# Fitting a helical minibinder to ribosome-binding factor A

The surface this binder covers runs from a short helical stretch and its neighboring loop, across exposed strands, and along a further helix, mixing hydrophobic side chains, acidic groups and accessible backbone. It belongs to ribosome-binding factor A from Chloroflexota.

Target sequence: MTIKQERAAHLIHNILSDLLMNEVSDPALLGATITDVKVDREIEYADIYVHSLDDMDEVMDGLERANGYLRRELAARTRFRRTPVLHFHWDVAIDHGERIDSILDSLHDTDADDAPSSTENTQESQGIDDDRADDGLG

The binder has 70 residues arranged in two helices.

Starting design: SKKELKKKIKEELSKLVNKYYGLLADNYYQRIKSLKKRGGSKKEIKKLEKLLKEAIAIKEYYLSRIDEVQ

Predicted starting complex, target first:
């Protein structure tokens, strides 16, 4: 991502977070948290990743209702040549409860597999070290 | 080695848990502060306090589980 894209994503992230915190009154969005913003090279589209401990369908429906308002307020507070179109996505990377449990269980199974007298080589064919595509927060 | 790989996995899991659930907790904390300052709805503040407590509990639960791995 270029420096221009990083600046735009950071600006959009801050403005939309402020709007959700201070300007939007929809109860469906009370718990909504922007976790990442990604913009294309031309800054025509912004992908807004959102998570909440509230119900996904309620949050996503609320964001769809608020989309036009949020884009208009973003336009009023920025100097983009053209205000990017907002695409909201549920950030599934945070909803990793079962995945974290599975990884932790795998680590315990490795300890149980060490019960035999012989120890395997130091090479590991499994891990979680770099198979996560991104950090989900930008 | 298996021990070094396991340590690295624990460190990366801890970073993710702190990052994700810390972000949610911080957002809920800041929203509570903002609503209290503006005299916002008591019902909404209570809901956010419940969400904040939940985010912290999930974070602490997973950090504790990660620490238990030998």
């Amino acid at each position: 991502m270029t420096i221009k894209q990083e600046r735009a994503a950071h600006l959009i992230h801050n403005i939309l977070s402020d709007l959700l915190m201070n300007e939007v009154s929809d109860p469906a969005l009370l718990g909504a948290t922007i976790t990442d913003v990604k913009v294309d090279r031309e800054i025509e589209y912004a992908d807004i990743y959102v998570h909440s401990l509230d119900d996904m369908d309620e949050v996503m429906d609320g964001l769809e209702r608020a989309n036009g308002y949020l884009r208009r307020e973003l336009a009023a507070r920025t100097r983009f040549r053209r205000t990017p179109v907002l695409h909201f996505h549920w950030d599934v990377a945070i909803d990793h409860g079962e995945r974290i449990d599975s990884i932790l269980d795998s680590l315990h199974d490795t300890d149980a597999d060490d019960a035999p007298s012989s120890t395997e080589n130091t090479q590991e064919s499994q891990g979680i070290d770099d198979d996560r595509a991104d950090d989900g927060l930008g | 080695s298996k021990k070094e790989l396991k340590k690295k996995i624990k460190e990366e899991l801890s970073k993710l848990v702190n990052k994700y659930y810390g972000l949610l907790a911080d957002n809920y904390y800041q929203r509570i502060k903002s609503l209290k300052k503006r005299g916002g709805s008591k019902k909404e503040i209570k809901k956010l306090e419940k969400l904040l407590k939940e985010a912290i509990a999930i974070k602490e639960y997973y950090l504790s589980r990660i620490d238990e791995v030998q």

Every structure and binding effect here comes from computation rather than measurement. Each variant is compared with the baseline, the best design so far, and every swap is in the binder.

## Variant 1

Q: Is the Y20->N/E54->K/Y62->W variant predicted to bind worse than the starting design?

A: No, better. On the second helix, W62 gives up tyrosine's hydrogen bonds to target G97 and D101, but keeps the packing there and reaches target L104. K54 lies against target L53 as the glutamate did, while N20 keeps target I94 and leaves A93. A broader ring and a positive charge may both suit this greasy, acidic surface, though neither is tested alone. All three swaps enter the baseline.

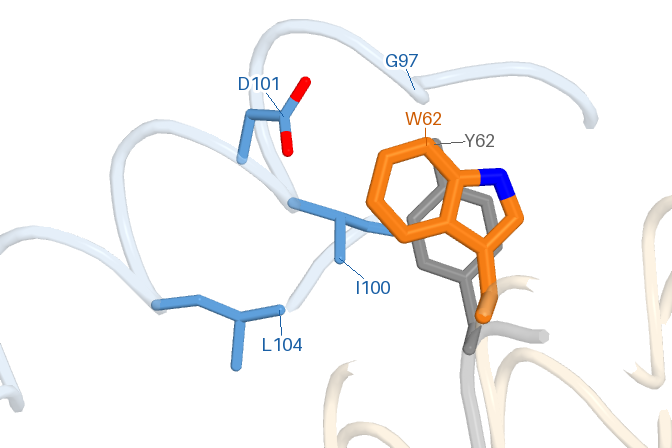
Y62->W beside target G97, I100, D101 and L104, with the old side chain gray, the new one orange and target residues blue. In every panel, a dashed line is a polar contact in that particular model; some don't hold up in repeat predictions, and the text doesn't count them.

## Variant 2

Q: Is the binder improved by K8->I/L24->G?

A: It appears not; predicted binding is far worse. Position 8 has no lasting contact either way, but L24, in the first helix, rests on target T33, H51 and L53. Glycine loses all of this and the binder shifts. A cavity and a more flexible helix are plausible causes. The baseline stands.

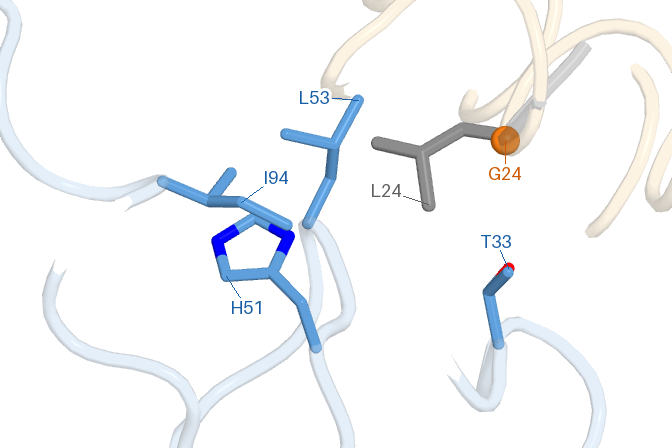
L24->G with target T33, H51, L53 and I94.

## Variant 3

Q: How does L5->I/I66->L affect computed affinity for the target?

A: Affinity decreases. I5 finds target L107, but L66, late in the second helix, loses target L104. The binder moves, and its V69 also leaves that leucine. Isoleucine and leucine are the same size, so branching may matter here. Neither swap is kept.

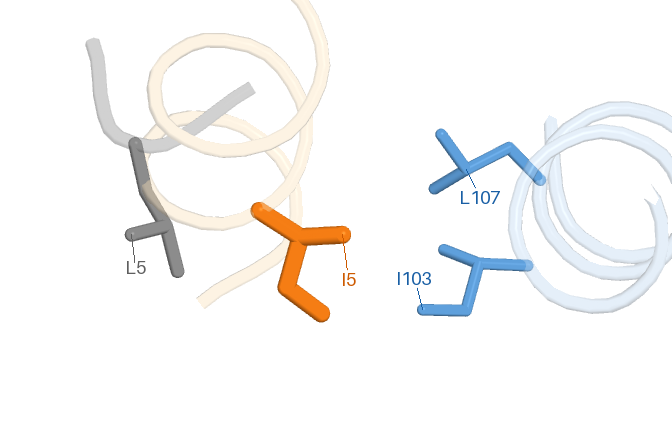
L5->I near target I103 and L107, with the old binder laid onto the new pose.

## Variant 4

Q: Weaker or stronger in the model: the binder with L5->M/L16->A?

A: Neither. L5 only grazes target E124, and L16 leans on target G136 and L137; their replacements hold no steady contact. These partners lie in the target's acidic tail, which is probably too mobile to offer much grip. The baseline is unchanged.

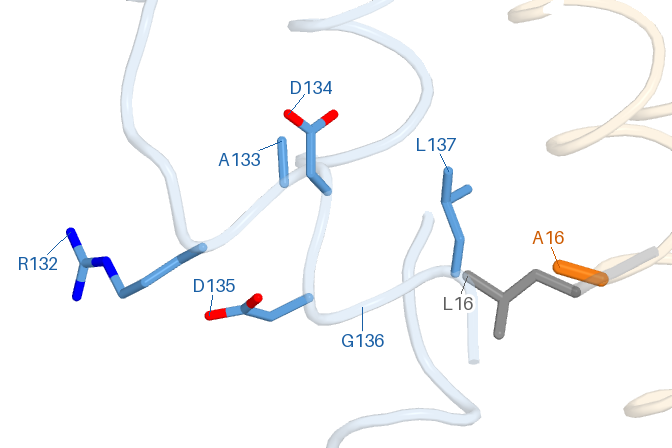
L16->A beside target residues R132 through L137.

## Variant 5

Q: What is the predicted effect of R38->S/E44->K/I66->N on binding?

A: Negative, and strongly so. In the baseline, R38 hydrogen-bonds to the backbone of target N22, E44 lies against target L30, and I66 covers target L104. The variant has no reliable modelled placement, so its contacts cannot explain the loss. Disturbing both ends of the interface together may be too much, and the swaps are dropped.

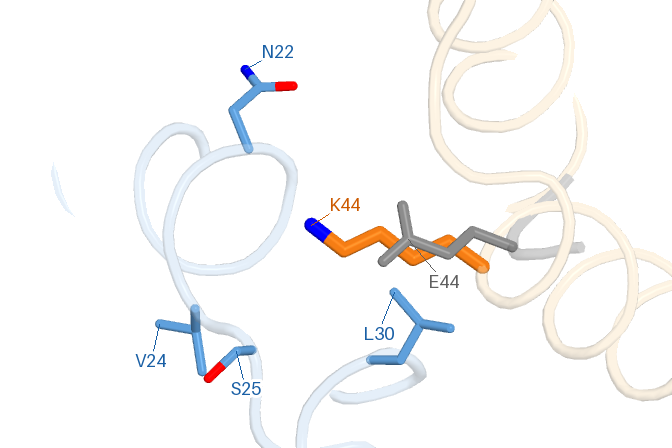
E44->K with target N22, V24, S25 and L30.

## Variant 6

Q: Is the N20->Y/I66->L variant expected to be a stronger binder?

A: No, a weaker one. Position 20 still meets target I94 and position 66 still meets target L104, so the contacts say little, although the binder shifts. Both variants carrying I66->L move and fare worse, which hints at a preference for isoleucine without isolating it. N20 and I66 stay.

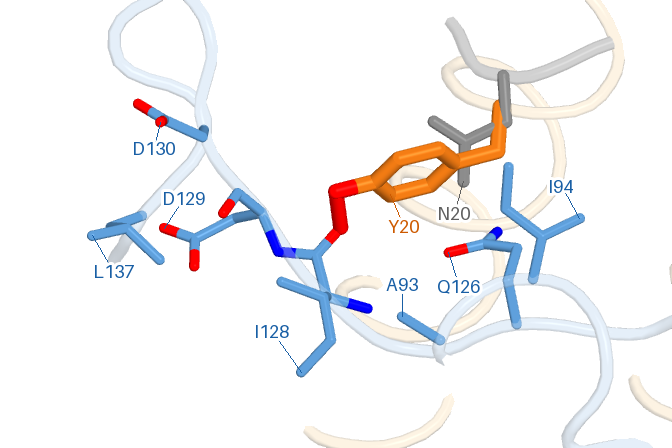
N20->Y near target A93, I94 and part of the target's tail.

## Variant 7

Q: Does the K8->R/L48->M variant bind worse than the baseline in the model?

A: No, they are comparable. R8 stays out of the interface. M48, on the second helix, preserves leucine's contact with target L30 and adds G31, while binder Y28 loses its hydrogen bond to that glycine. Another flexible hydrophobic side chain seems acceptable at 48, but the baseline remains.

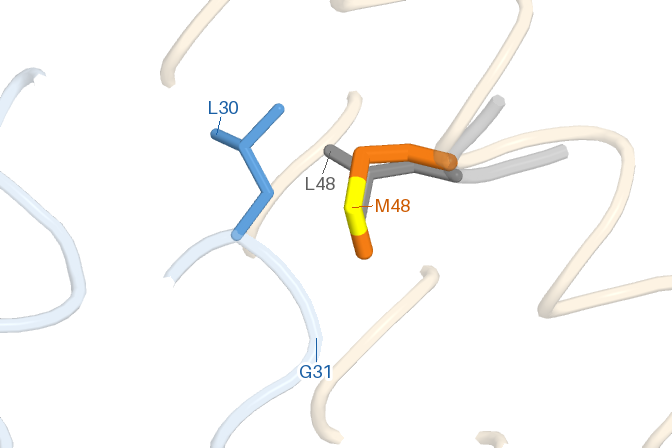
L48->M beside target L30 and G31.

## Variant 8

Q: Does L5->V/L48->K improve this binder?

A: It appears not; predicted binding worsens sharply, and no trustworthy arrangement of the complex emerges. L5 is peripheral, whereas L48 sits against target L30. Since methionine is tolerated at 48, the cost of burying lysine's charge is a reasonable suspect, though the valine may contribute. Both swaps are discarded.

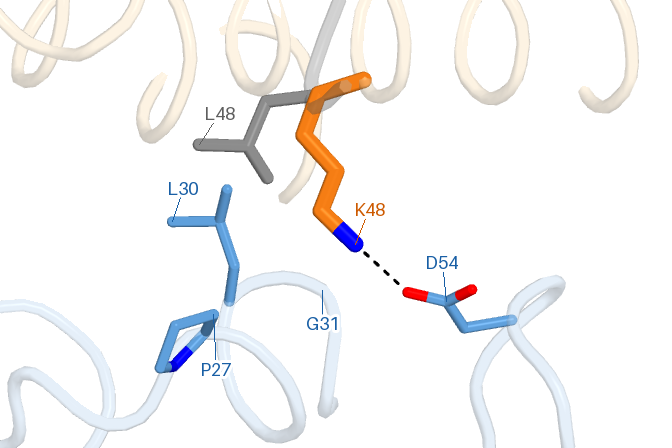
L48->K with target P27, L30, G31 and D54.

## Variant 9

Q: What does R31->K/E44->D do to predicted affinity?

A: Affinity increases. Like arginine, K31 lies along target M21 and L30 and hydrogen-bonds to the backbone of target L20 and L30, though the bonds to target V24 and L29 disappear. D44 keeps glutamate's contact with target L30. No new contact explains the gain; shorter side chains may simply fit more comfortably. Both swaps join the baseline.

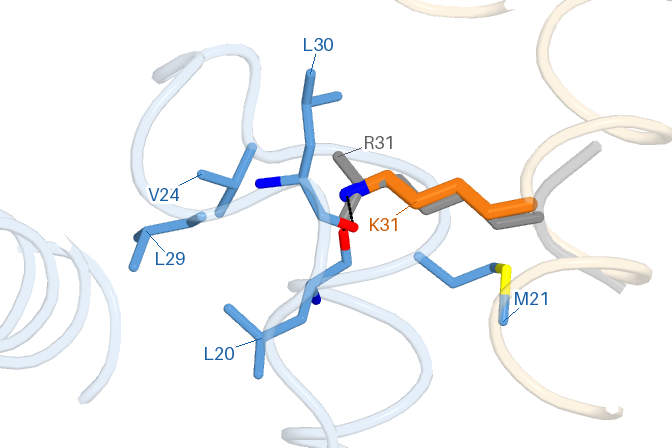
R31->K among target L20, M21, V24, L29 and L30.

## Variant 10

Q: With K8->I/W62->Y, is modelled binding weaker or stronger?

A: Neither. Y62 still covers target G97 and I100, trading packing against target D101 for a hydrogen bond to the glycine's backbone. Either aromatic ring seems to serve, which cautions against crediting tryptophan for variant 1. I8 again makes no lasting contact, and its tolerance here points toward L24->G as the trouble in variant 2. The baseline keeps K8 and W62.

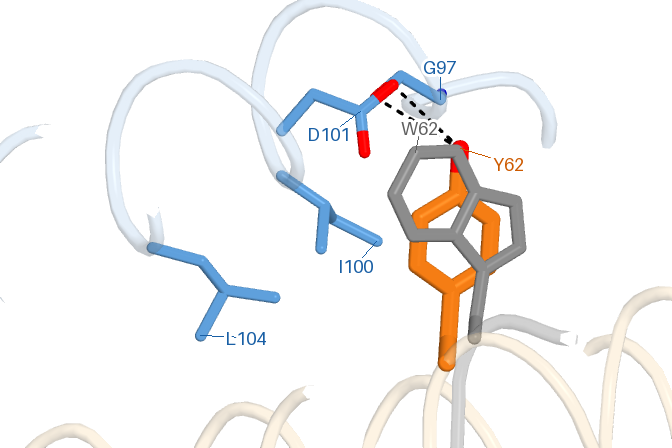
W62->Y against target G97, I100, D101 and L104.

## Variant 11

Q: What is the computed effect of N20->F/K47->H/L48->W on binding, in brief?

A: Very negative. The baseline has N20 on target I94, K47 in a salt bridge with target D54, and both K47 and L48 against target L30. The variant cannot be placed with confidence, so its contacts are unknown. Tryptophan may be too bulky for a spot that accepts leucine or methionine, but any of the swaps could share the blame. None is kept.

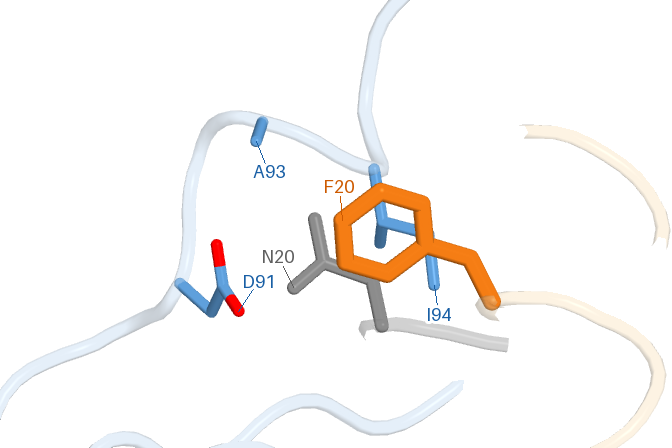
N20->F with target D91, A93 and I94.

## Variant 12

Q: Is the K3->Y/L51->T variant predicted to bind more strongly?

A: No, more weakly. Position 3 has no steady partner before or after. T51, on the second helix, still touches target L53, but binder Y28 loses its hydrogen bond to target G31. Threonine, smaller and more polar, probably covers the target's leucine less well. The baseline holds.

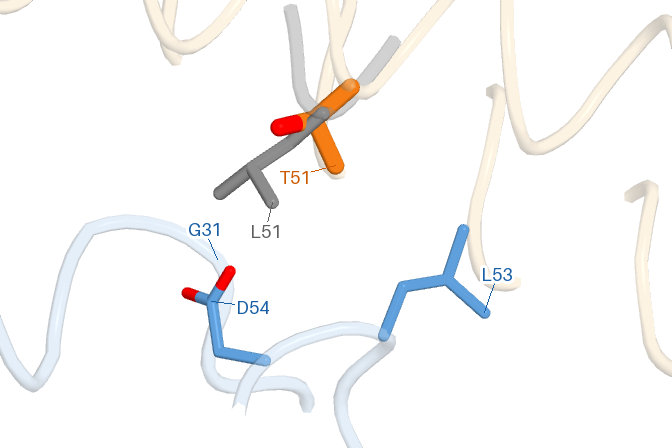
L51->T beside target G31, L53 and D54.

## Variant 13

Q: Is Y21->W/Q30->M/D44->N expected to bind worse than the baseline?

A: Yes, worse. Y21 packs against target I94 and hydrogen-bonds to its backbone; W21 turns instead to target H96 and I100. M30 stays on target M21, and N44 adds a bond to the backbone of target S25. Binder L23 also leaves target T35. The new contacts apparently fail to repay those lost, and the swaps are set aside.

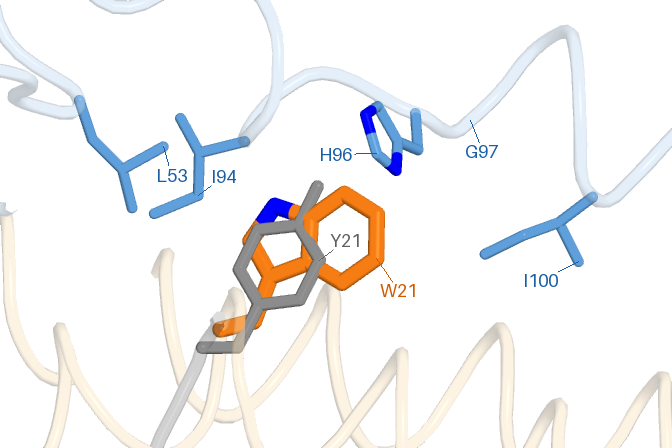
Y21->W among target L53, I94, H96, G97 and I100.

## Variant 14

Q: Is the design improved by N20->H/Y28->Q/W62->Y?

A: It appears not; computed binding worsens. Y28 rests its ring on target G31 and L53 and hydrogen-bonds to their backbone, whereas Q28 merely brushes the glycine. H20 moves from target I94 to H96, and Y62 regains hydrogen bonds to target G97 and D101. Since Y62 is tolerated in variant 10, the lost ring at 28 is a likelier cause, with H20 also possible. The baseline is retained.

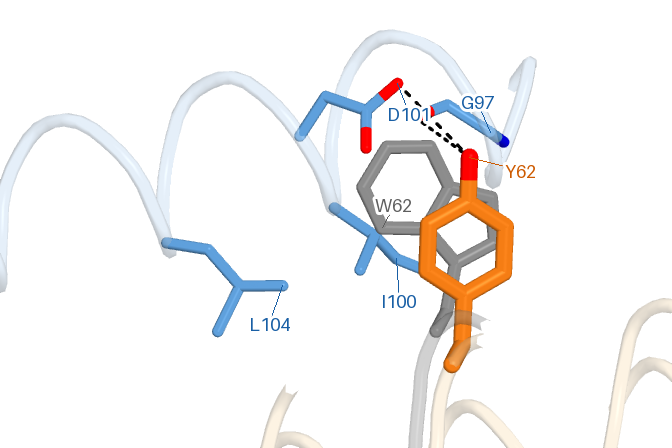
W62->Y with target G97, I100, D101 and L104.

## Variant 15

Q: How does predicted affinity respond to D44->A/Q70->E?

A: There is no discernible effect. Even alanine reaches target L30 from position 44, suggesting that the acid is dispensable. At the binder's very end, Q70 only skims target D111, and E70 has no stable partner. Neither swap is carried forward.

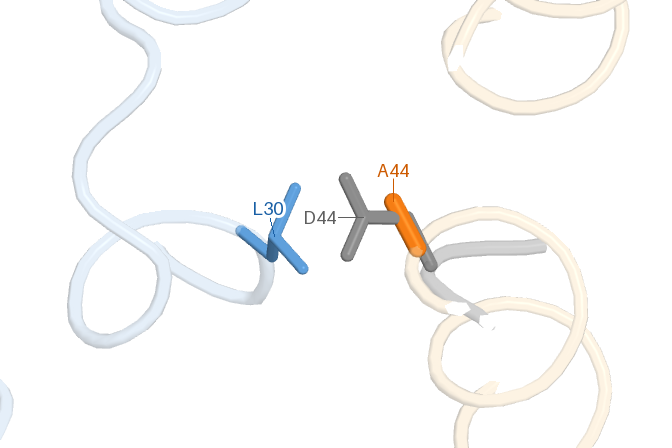
D44->A beside target L30.

## Variant 16

Q: Weaker or stronger, by prediction: the binder with N27->D/K47->A?

A: Stronger. D27 keeps asparagine's hydrogen bond and packing with target T33, on a strand. A47 gives up the salt bridge to target D54 and most of the contact with target L30, while binder S34 gains packing on target M21. The contacts do not readily explain the gain. Aspartate may accept the hydrogen bond better, and an exposed salt bridge is often worth little. Both swaps enter the baseline.

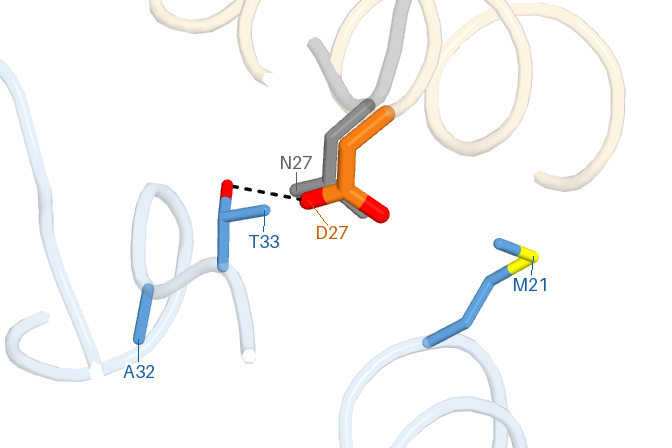
N27->D near target M21, A32 and T33.

## Variant 17

Q: What is the modelled effect of Q30->R/S34->Q on binding?

A: Neutral. Late in the first helix, R30 nearly loses touch with target M21, while Q34 stays on that methionine but lacks serine's hydrogen bond to target N22. These edge interactions seem to count for little, perhaps because water can stand in. The baseline stays.

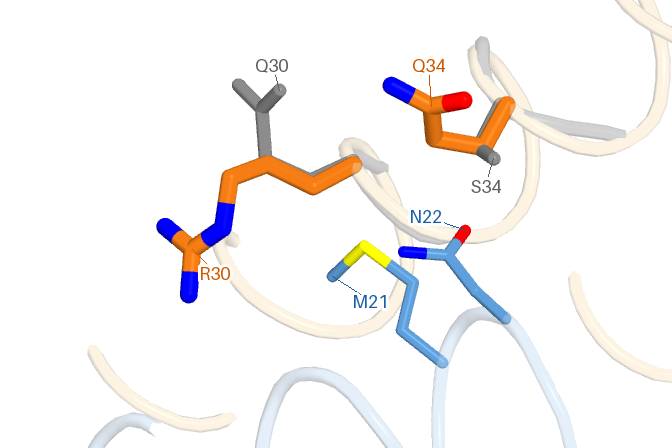
S34->Q and Q30->R by target M21 and N22, with the old binder laid onto the new pose.

## Variant 18

Q: Is the V17->I/D27->I/V69->I variant a stronger binder in the model?

A: No, it is far weaker. I17 hardly reaches target I100, and I69 rests on target L104 and L107, much as the valines do. I27 still touches target T33 but cannot hydrogen-bond to it. The binder shifts, and its L23 leaves target T35. Covering a hydroxyl without giving it a partner may be costly, though that swap is not isolated. All three are dropped.

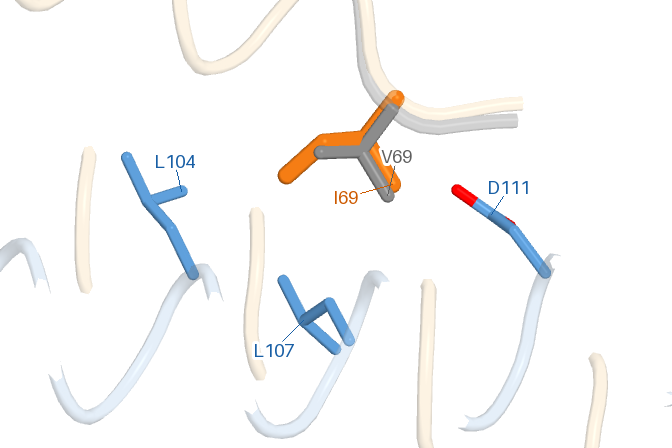
V69->I near target L104, L107 and D111, with the old binder laid onto the new pose.

## What this target wants

The best design is variant 16, carrying Y20->N/N27->D/R31->K/E44->D/K47->A/E54->K/Y62->W. It is predicted to bind far better than the start, with a confidently modelled interface.

Final design: SKKELKKKIKEELSKLVNKNYGLLADDYYQKIKSLKKRGGSKKDIKALEKLLKKAIAIKEYWLSRIDEVQ

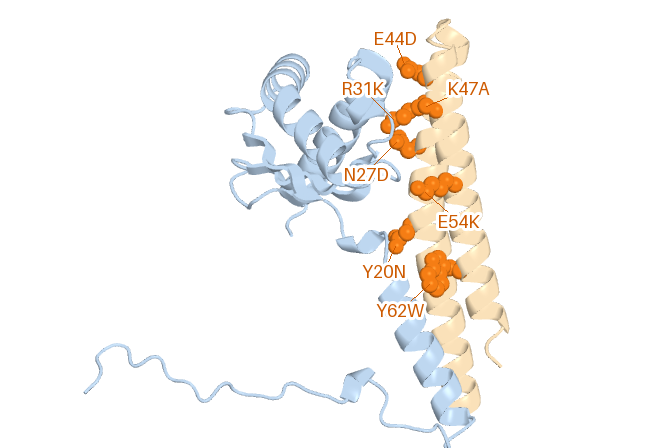
The whole final complex, with the target pale blue, the binder pale orange and the side chains that differ from the start as orange spheres.

Because the swaps come in groups, preferences at single positions are inferences. At the center, the predictions favor hydrophobic cover for target L53 from binder L24, Y28, L51 and I58, with K54 alongside and a hydrogen-bonding residue such as D27 facing target T33. Around target L30, they favor leucine or methionine at binder position 48, and a donor such as K31 reaching the target's backbone. Along the target helix from G97 to L107, they favor tryptophan or tyrosine at binder position 62 and isoleucine at 66, with I9, L13 and V69 completing the packing.

Binder positions 8, 16, 30, 34, 44 and 70 appear more forgiving, and the salt bridge from 47 seems unnecessary. The predictions disfavor designs that strip the side chain from 24, put charge or great bulk at 48, make 28, 51 or 66 smaller and more polar, enlarge Y21, or make 27 hydrophobic. Overall, they favor snug nonpolar packing with well-placed polar partners over simply adding contacts.